# Fitting a minibinder to a DUF3037 protein

The surface this binder covers, on a DUF3037 domain-containing protein from a Calditrichota bacterium, combines short helices bearing greasy and charged side chains with a loop rich in serine and threonine. The binder is a helical protein of 76 residues. All structures and binding outcomes here are computer predictions, not assay measurements.

Target sequence: MPDRKSFDYAIIRVVPFVERQEFINVGIIVFCRSLNYLRALIDFDLKRVASLNPQADMQMIRSQLQAILTICEGKNPECSLCKLTRSERFHWLTSPSSTIIQTSPVHSGLCTNPEEVIRKLYDFLVDASGKPEQENLDI

Starting binder: GEESPEKLLEEMKEKMERRFKKRSKEYGLSKEQKENMERNIRNIYSFFEYLLYERGMSEDEVYKLFKEFMILKLLV

Predicted starting complex, target first:
Amino acid sequence: MPDRKSFDYAIIRVVPFVERQEFINVGIIVFCRSLNYLRALIDFDLKRVASLNPQADMQMIRSQLQAILTICEGKNPECSLCKLTRSERFHWLTSPSSTIIQTSPVHSGLCTNPEEVIRKLYDFLVDASGKPEQENLDI
Amino acid sequence: GEESPEKLLEEMKEKMERRFKKRSKEYGLSKEQKENMERNIRNIYSFFEYLLYERGMSEDEVYKLFKEFMILKLLV
């Protein structure tokens, strides 16, 4: 019997022009209940966002993306959301939004190591450095 | 003055809708996009409803989370 665990993930997206419904992938959130894992990996440089909408409030966007990391970690005593369970925080973070920062639908898979999964998903879906590692993506 | 969970939830929904309508004018949202925002507000309302009725969180605790939500999920 393989020792794989179920995980859920979503893609974090910035929507530079909400009215046009175009988006740029900027991060990944992964939740694995059985391993008590909830993490996000986020591109804070946001060069593509700034190029597509030079009028965007980049400081506000980066601040909102930082809040995602804080909620995932769940250790800030001044953040009321940190008092929720990991499952509830994942639900909150992946709930539908019609603002500049949104997520994809939640997807599920099996893994042995969610930390490897989040890095592979990030490299494949977010990092536009051009490395074609899709043939070796093992989640 | 009845302080019920339903009254709190309706107040929170109205505040979310008011903020969204104000900001949707700033972004020039279409009618369809505004309808999507209203649908999303209903989904968020359901999450707070879950916190009140299923988790049994107090109205004060839920309202504090709502204020953080307004800062974190509803951009300005």

Each step alters the working design, the best version so far.

## The second helix and the target's loop

Step 1 makes the substitutions F20→I in the binder's first helix and N40→I in its second. The starting design cannot be placed reliably on the target, so neither old residue has defined contacts. Predicted binding is greatly improved, and this becomes the working design. I40 rests against the target's P96, S97 and S98, while I20 makes no consistent contact. A nonpolar side chain plausibly suits the proline ring, though I20 could also help through the binder's fold.

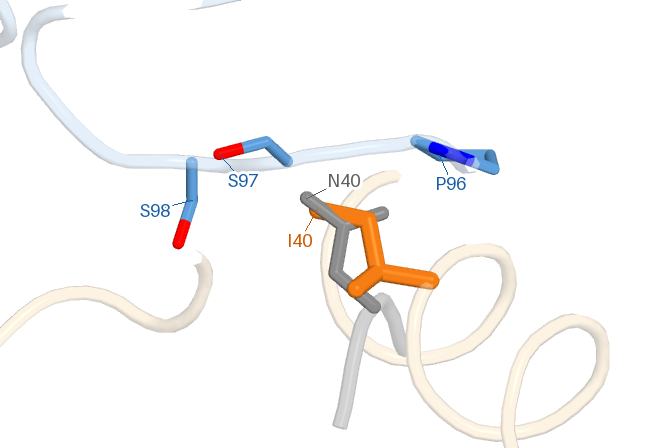
N40→I beside target P96, S97 and S98, with the old side chain gray, the new one orange and target residues blue. In every panel, a dashed line is a polar contact in that particular model; some don't hold up in repeat predictions, and the text doesn't count them.

Step 2 tries Q33→R and N36→K in the second helix. Q33 grazes target E19, and N36 has no regular partner. The pair is predicted to boost binding and is carried forward. R33 lies against target V18 and E19, and K36 hydrogen-bonds to Q102. Longer side chains may reach partners the shorter ones miss.

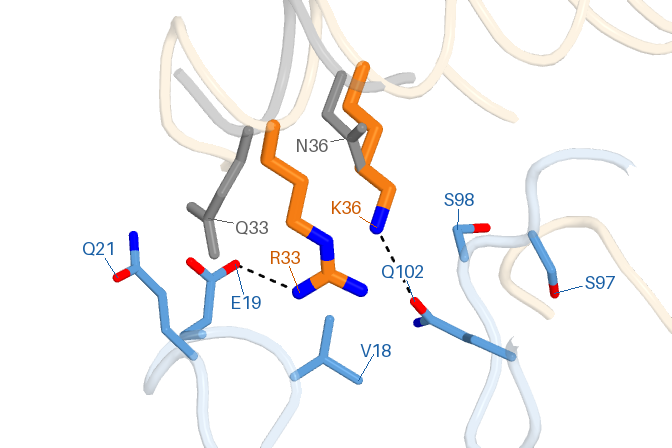
Q33→R and N36→K near target V18, E19 and Q102.

Step 3 introduces L74→I and L75→E in the binder's tail, where both leucines brush target S98 and T99. Predicted binding is essentially unchanged, so the leucines stay. E75 lies against T99 and bonds to S98 through its backbone, but binder K73 loses a backbone bond to S97. Gains and losses may cancel.

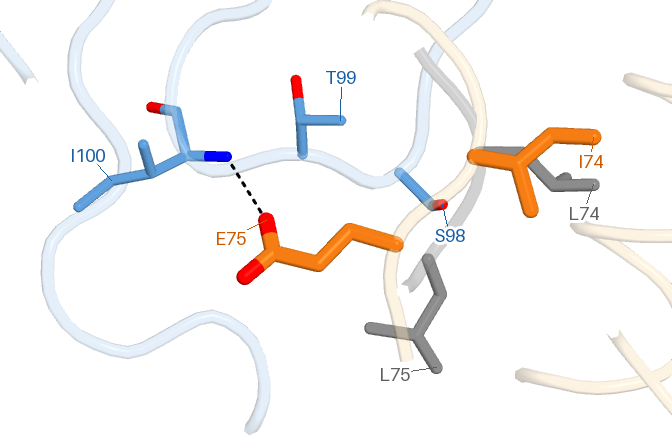
L74→I and L75→E beside target S98, T99 and I100.

## The helical patch around L84 and W92

Step 4 combines I40→V with F47→I, both in the second helix. I40 covers target P96 to S98, and F47 spans L84, E88, H91 and W92. Predicted affinity decreases sharply. V40 no longer reaches S98, and I47 keeps only H91. Both smaller side chains probably leave surface uncovered.

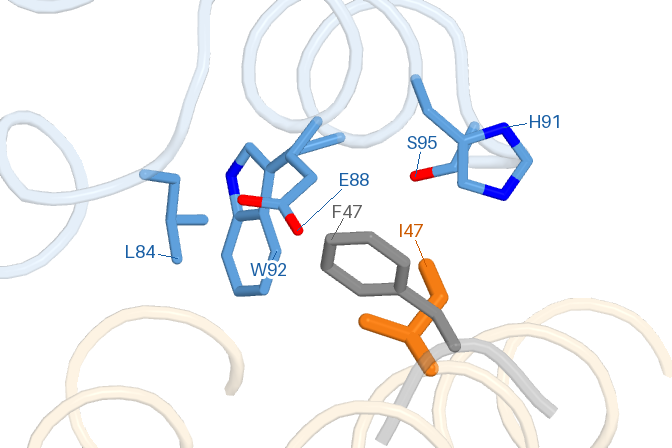
F47→I facing target L84, E88, H91 and W92.

Step 5 pairs L65→M in the third helix with L74→E. L65 sits on target S80, L81 and L84, while L74 skims the loop. The variant scores below the working design. M65 keeps the same partners and E74 bonds to the backbone of target I100, but the binder shifts. The likely cost is that K36 leaves Q102 and I40 leaves S97 and S98.

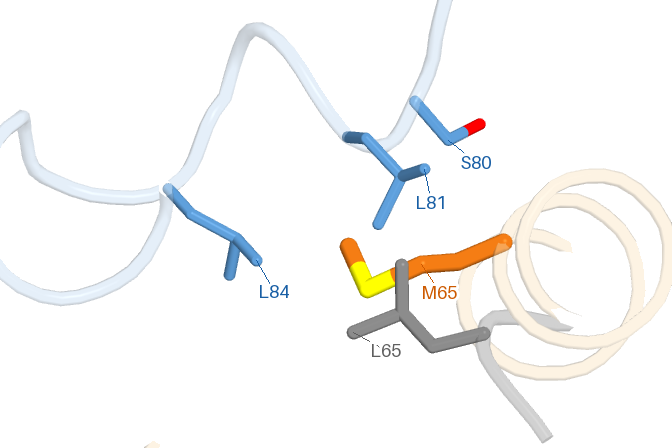
L65→M beside target S80, L81 and L84.

Step 6 makes F47→L and Y50→E. F47 spans the helical patch, and its second-helix neighbor Y50 leans on target E88 and hydrogen-bonds to it. Predicted binding is severely reduced. No dependable binding position remains. Losing both aromatic rings while placing a negative charge near E88 is a plausible cause.

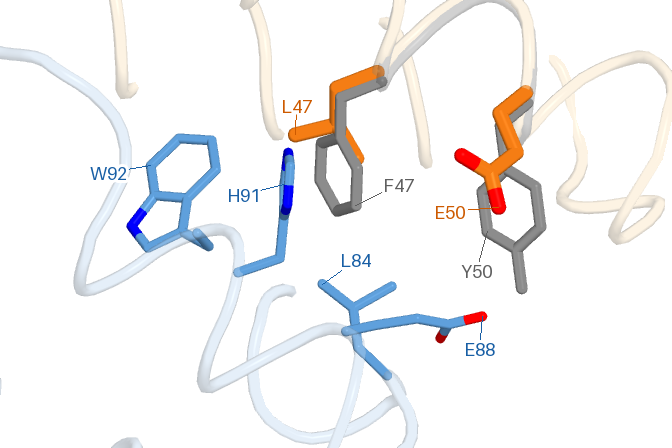
F47→L and Y50→E, overlaid on the earlier design's pose, near target L84, E88, H91 and W92.

Step 7 tests L65→I and L75→G. L65 contacts target S80, L81 and L84, and L75 lightly touches S98 and T99. Predicted affinity increases, and both substitutions join the working design. I65 adds target W92 to the old partners, and G75's backbone bonds to S98. Isoleucine's branching may fit the patch better, and glycine may let the tail settle, but their shares cannot be separated.

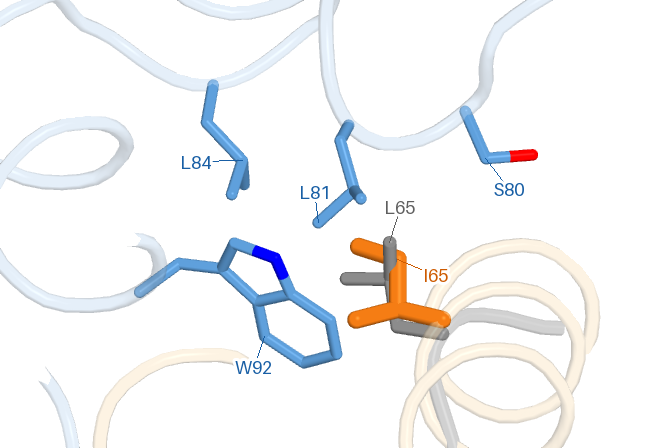
L65→I among target S80, L81, L84 and W92.

## The tail and the interface edges

Step 8 brings K34→E and L74→V. K34, in the second helix, has no consistent target contact, and L74 grazes S98 and T99. The variant scores far below the working design. V74 takes over G75's backbone bond to S98, and binder K73 loses a hydrogen bond to S95. E34 still has no steady partner. Disturbance of K73 or the charge reversal might be responsible.

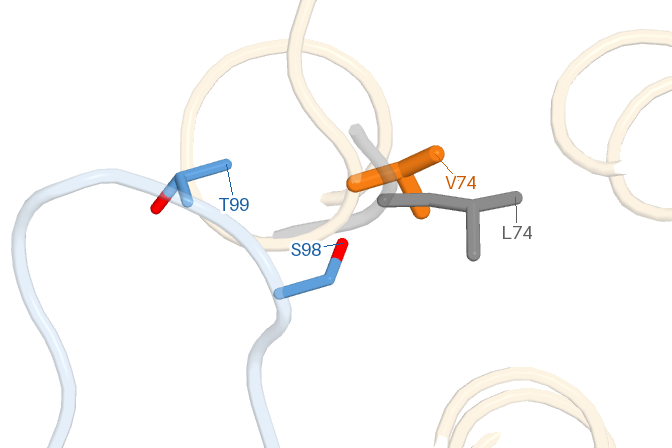
L74→V beside target S98 and T99.

Step 9 applies N43→A and R55→K in the second helix. N43 touches target P96, while R55 forms a salt bridge with E88 and bonds to K83's backbone. Predicted affinity holds about level, and neither is adopted. A43 still touches P96. K55 gives up K83 but meets L84 and keeps the salt bridge, suggesting that positive charge matters more than which residue supplies it.

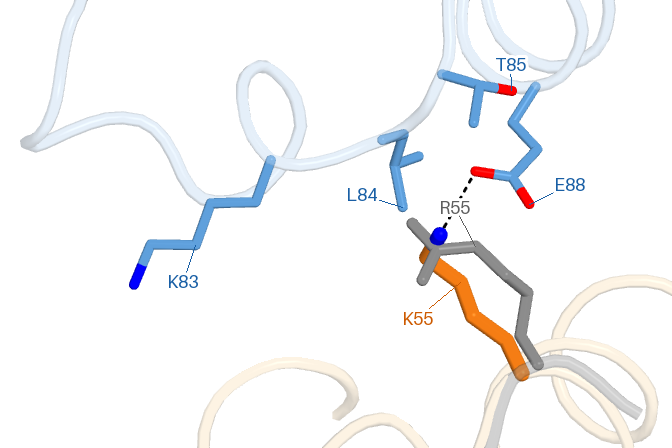
R55→K near target K83, L84, T85 and E88.

Step 10 makes K73→R and L74→F. K73, ending the third helix, lies against target W92 and S97. Its side chain bonds to S95 and the backbones of W92 and S95, and its own backbone bonds to S97 and S98. L74 only skims the loop. The pair is predicted to diminish binding drastically. The binder can no longer be placed with confidence. Arginine's broad tip may not fit where lysine's compact one does, though F74 could also interfere.

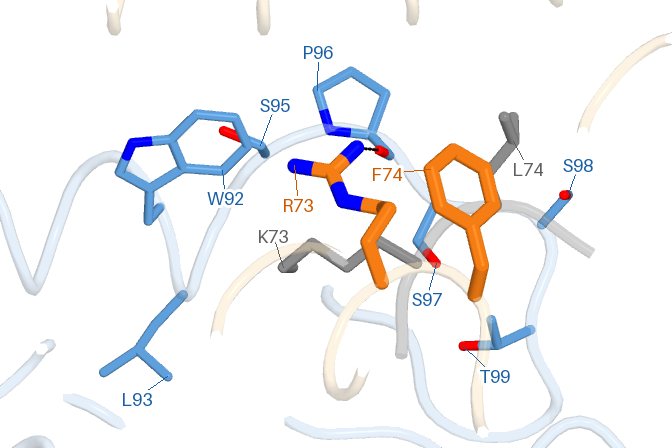
K73→R and L74→F beside target W92 and the S95 to T99 loop.

Step 11 combines I65→L with K73→W. I65 covers target S80, L81, L84 and W92, and K73 holds its hydrogen-bond network. Predicted binding is greatly reduced. L65 misses W92, and W73 merely rests on S97. A bulky ring apparently cannot replace lysine's bonding, although undoing the isoleucine may contribute.

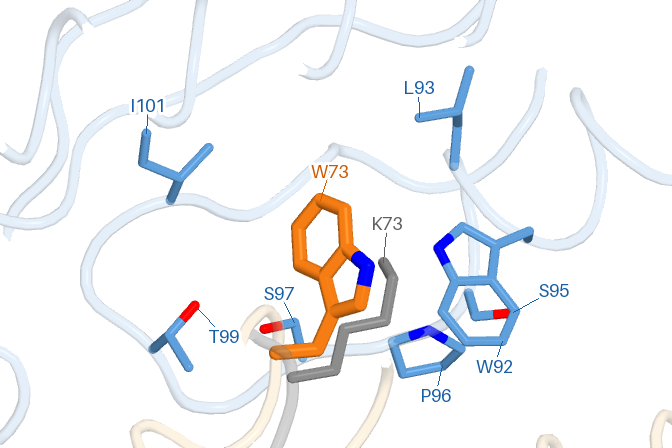
K73→W near target W92, S95, P96 and S97.

Step 12 tries K36→I and L72→V. K36 bonds to target Q102, while L72, in the third helix, touches Q64 and bonds to T99 through its backbone. The variant scores about level with the working design, which stays. The Q102 and Q64 contacts vanish, so both look dispensable. V72 retains the T99 bond.

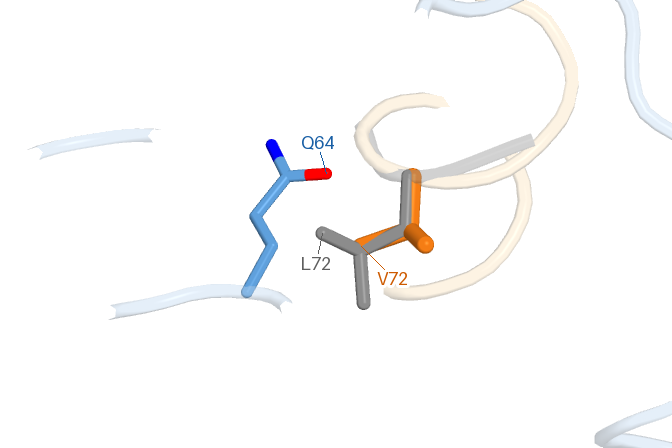
L72→V near target Q64.

## Around P96, W92 and E88

Step 13 pairs I40→F with L74→V. I40 lies along target P96 to S98, and L74 brushes S98 and T99. Predicted affinity decreases steeply. V74's backbone bonds to S98, but F40 misses that residue, and binder N43, I44 and L51 lose their packing. The ring may lever the helix away, though V74 also accompanied the drop in step 8.

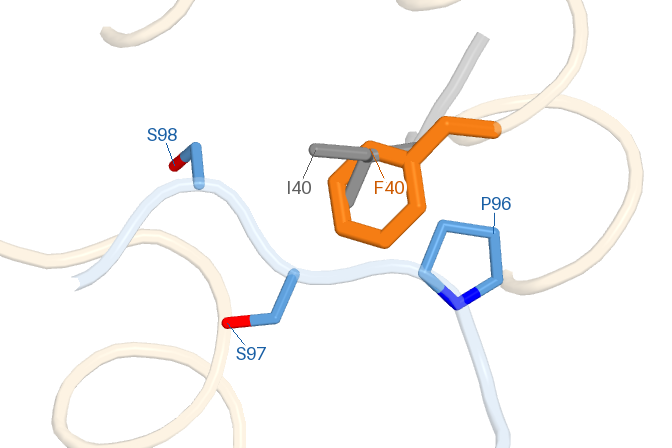
I40→F against target P96, S97 and S98.

Step 14 introduces R33→Y and N43→H. R33 now only grazes target V18 and S98, and N43 touches P96. The result scores far below the working design. Y33 rests on V18 and bonds to S98's backbone, while H43 meets S95 and P96. These added contacts do not explain the decline.

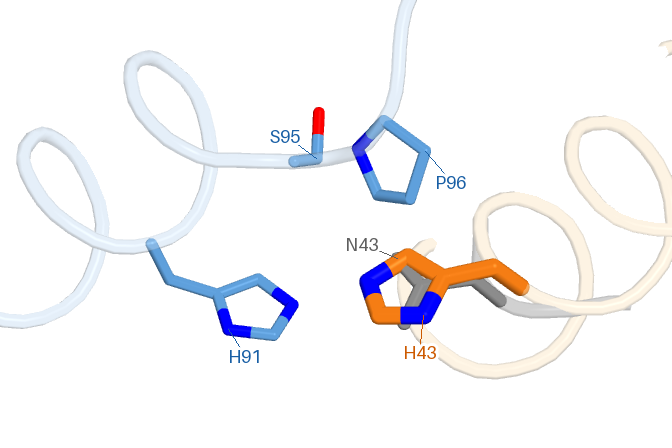
N43→H near target H91, S95 and P96.

Step 15 makes F69→M and L72→N in the third helix. F69 rests on target W92, and L72 meets Q64 and T99. Together they are predicted to diminish binding greatly. Both new residues touch W92, and N72's backbone bonds to S97 and T99, but binder I44, I65 and E68 all leave W92. The packing around that tryptophan probably loosens.

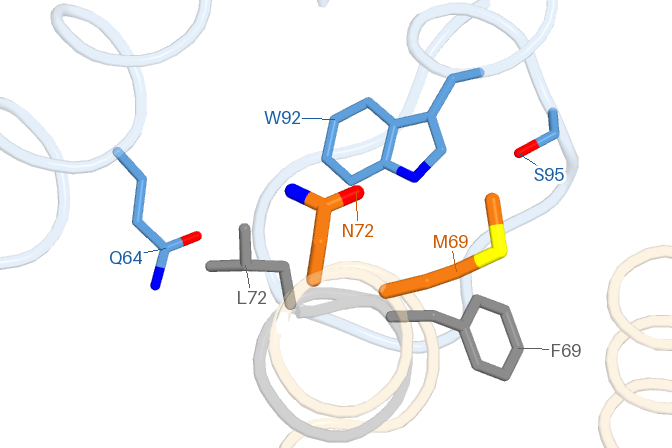
F69→M and L72→N near target Q64, W92 and S95.

Step 16 tests I40→L and L72→S. I40 covers target P96 to S98, and L72 contacts Q64 and T99. Predicted binding is heavily reduced. S72 keeps only the T99 bond, and binder I44 and I65 leave W92. L40 misses S98, as valine and phenylalanine did, hinting that isoleucine's shape matters beyond its greasiness.

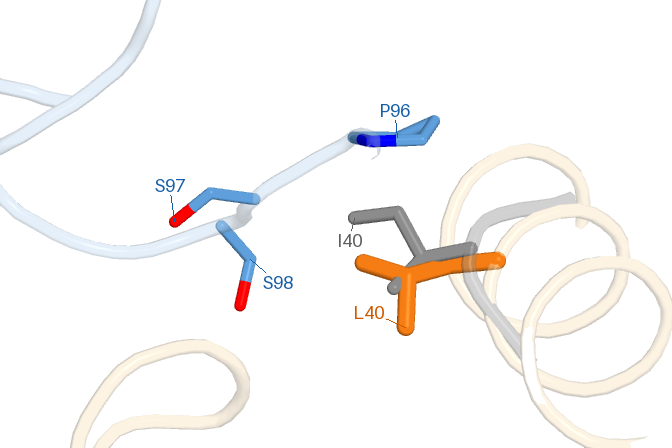
I40→L against target P96, S97 and S98.

Step 17 combines R55→M with L72→M. R55 engages target E88 and K83, and L72 meets Q64 and T99. Predicted affinity decreases. M55 touches E88 without a salt bridge, and M72 keeps only the T99 bond. Since the K83 and Q64 contacts disappeared harmlessly in steps 9 and 12, the missing charge is the likelier cause.

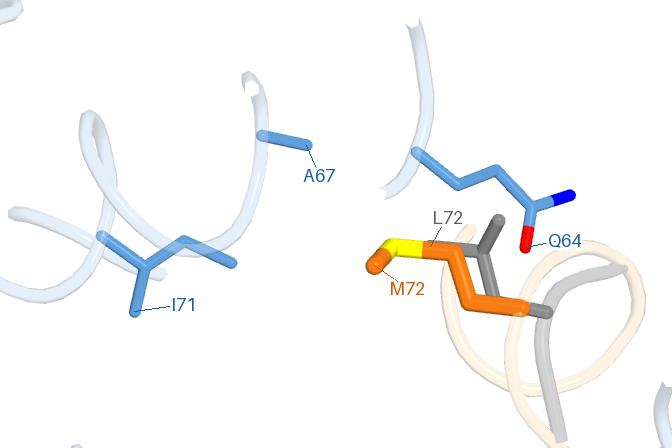
L72→M near target Q64, A67 and I71.

Step 18 makes F47→L and I71→F. F47 now lies on target L84, E88 and H91, while I71, in the third helix, grazes T99. The variant scores far below the working design. L47 touches only W92, and F71 merely brushes Q64 and T99. Every replacement of F47 accompanies a large drop, suggesting its broad ring is needed, though none was tested alone.

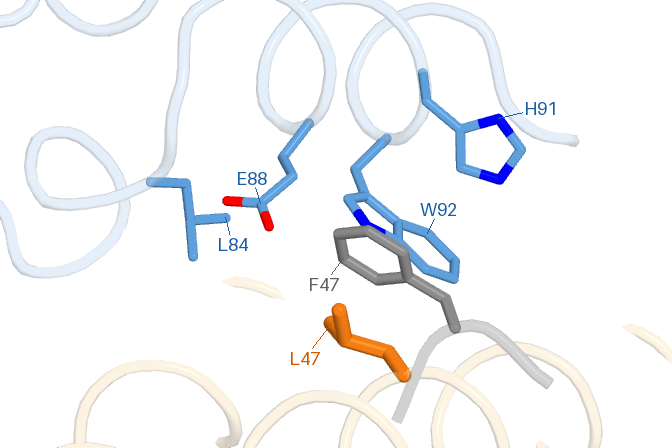
F47→L facing target L84, E88, H91 and W92.

## What the target wants

The best design comes from step 7 and carries F20→I, Q33→R, N36→K, N40→I, L65→I and L75→G. Its predicted binding is greatly improved over the start, with a confidently modelled interface.

Final binder: GEESPEKLLEEMKEKMERRIKKRSKEYGLSKERKEKMERIIRNIYSFFEYLLYERGMSEDEVYKIFKEFMILKLGV

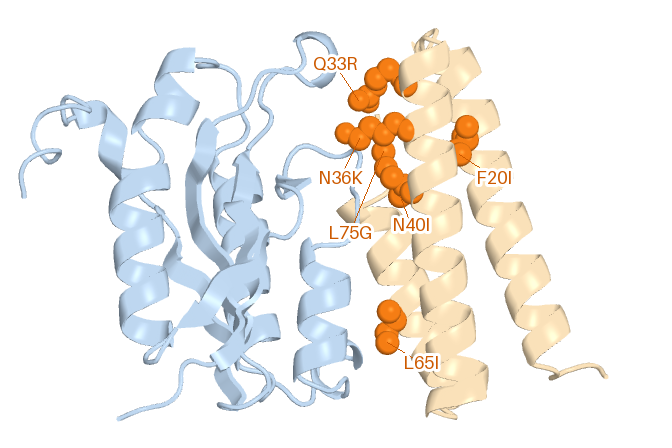
The final complex, with the target pale blue, the binder pale orange and side chains that differ from the start as orange spheres.

Substitutions always came in pairs, so individual preferences are inferences. The predictions favor nonpolar coverage of target L84 and W92 by binder F47, I65 and F69, supported by I44, L51 and M57. Along the target's loop, they favor isoleucine at binder position 40, lysine at 73 for its hydrogen bonds, and a branched nonpolar residue at 72. Target E88 suits Y50 and a positive charge at 55, while target K83 pairs with binder E61.

Binder position 36 appears tolerant, and 43 accepts alanine. The predictions argue against shrinking F47, reshaping I40, enlarging K73, making 72 polar, or placing acid opposite E88, even when a variant gains contacts elsewhere.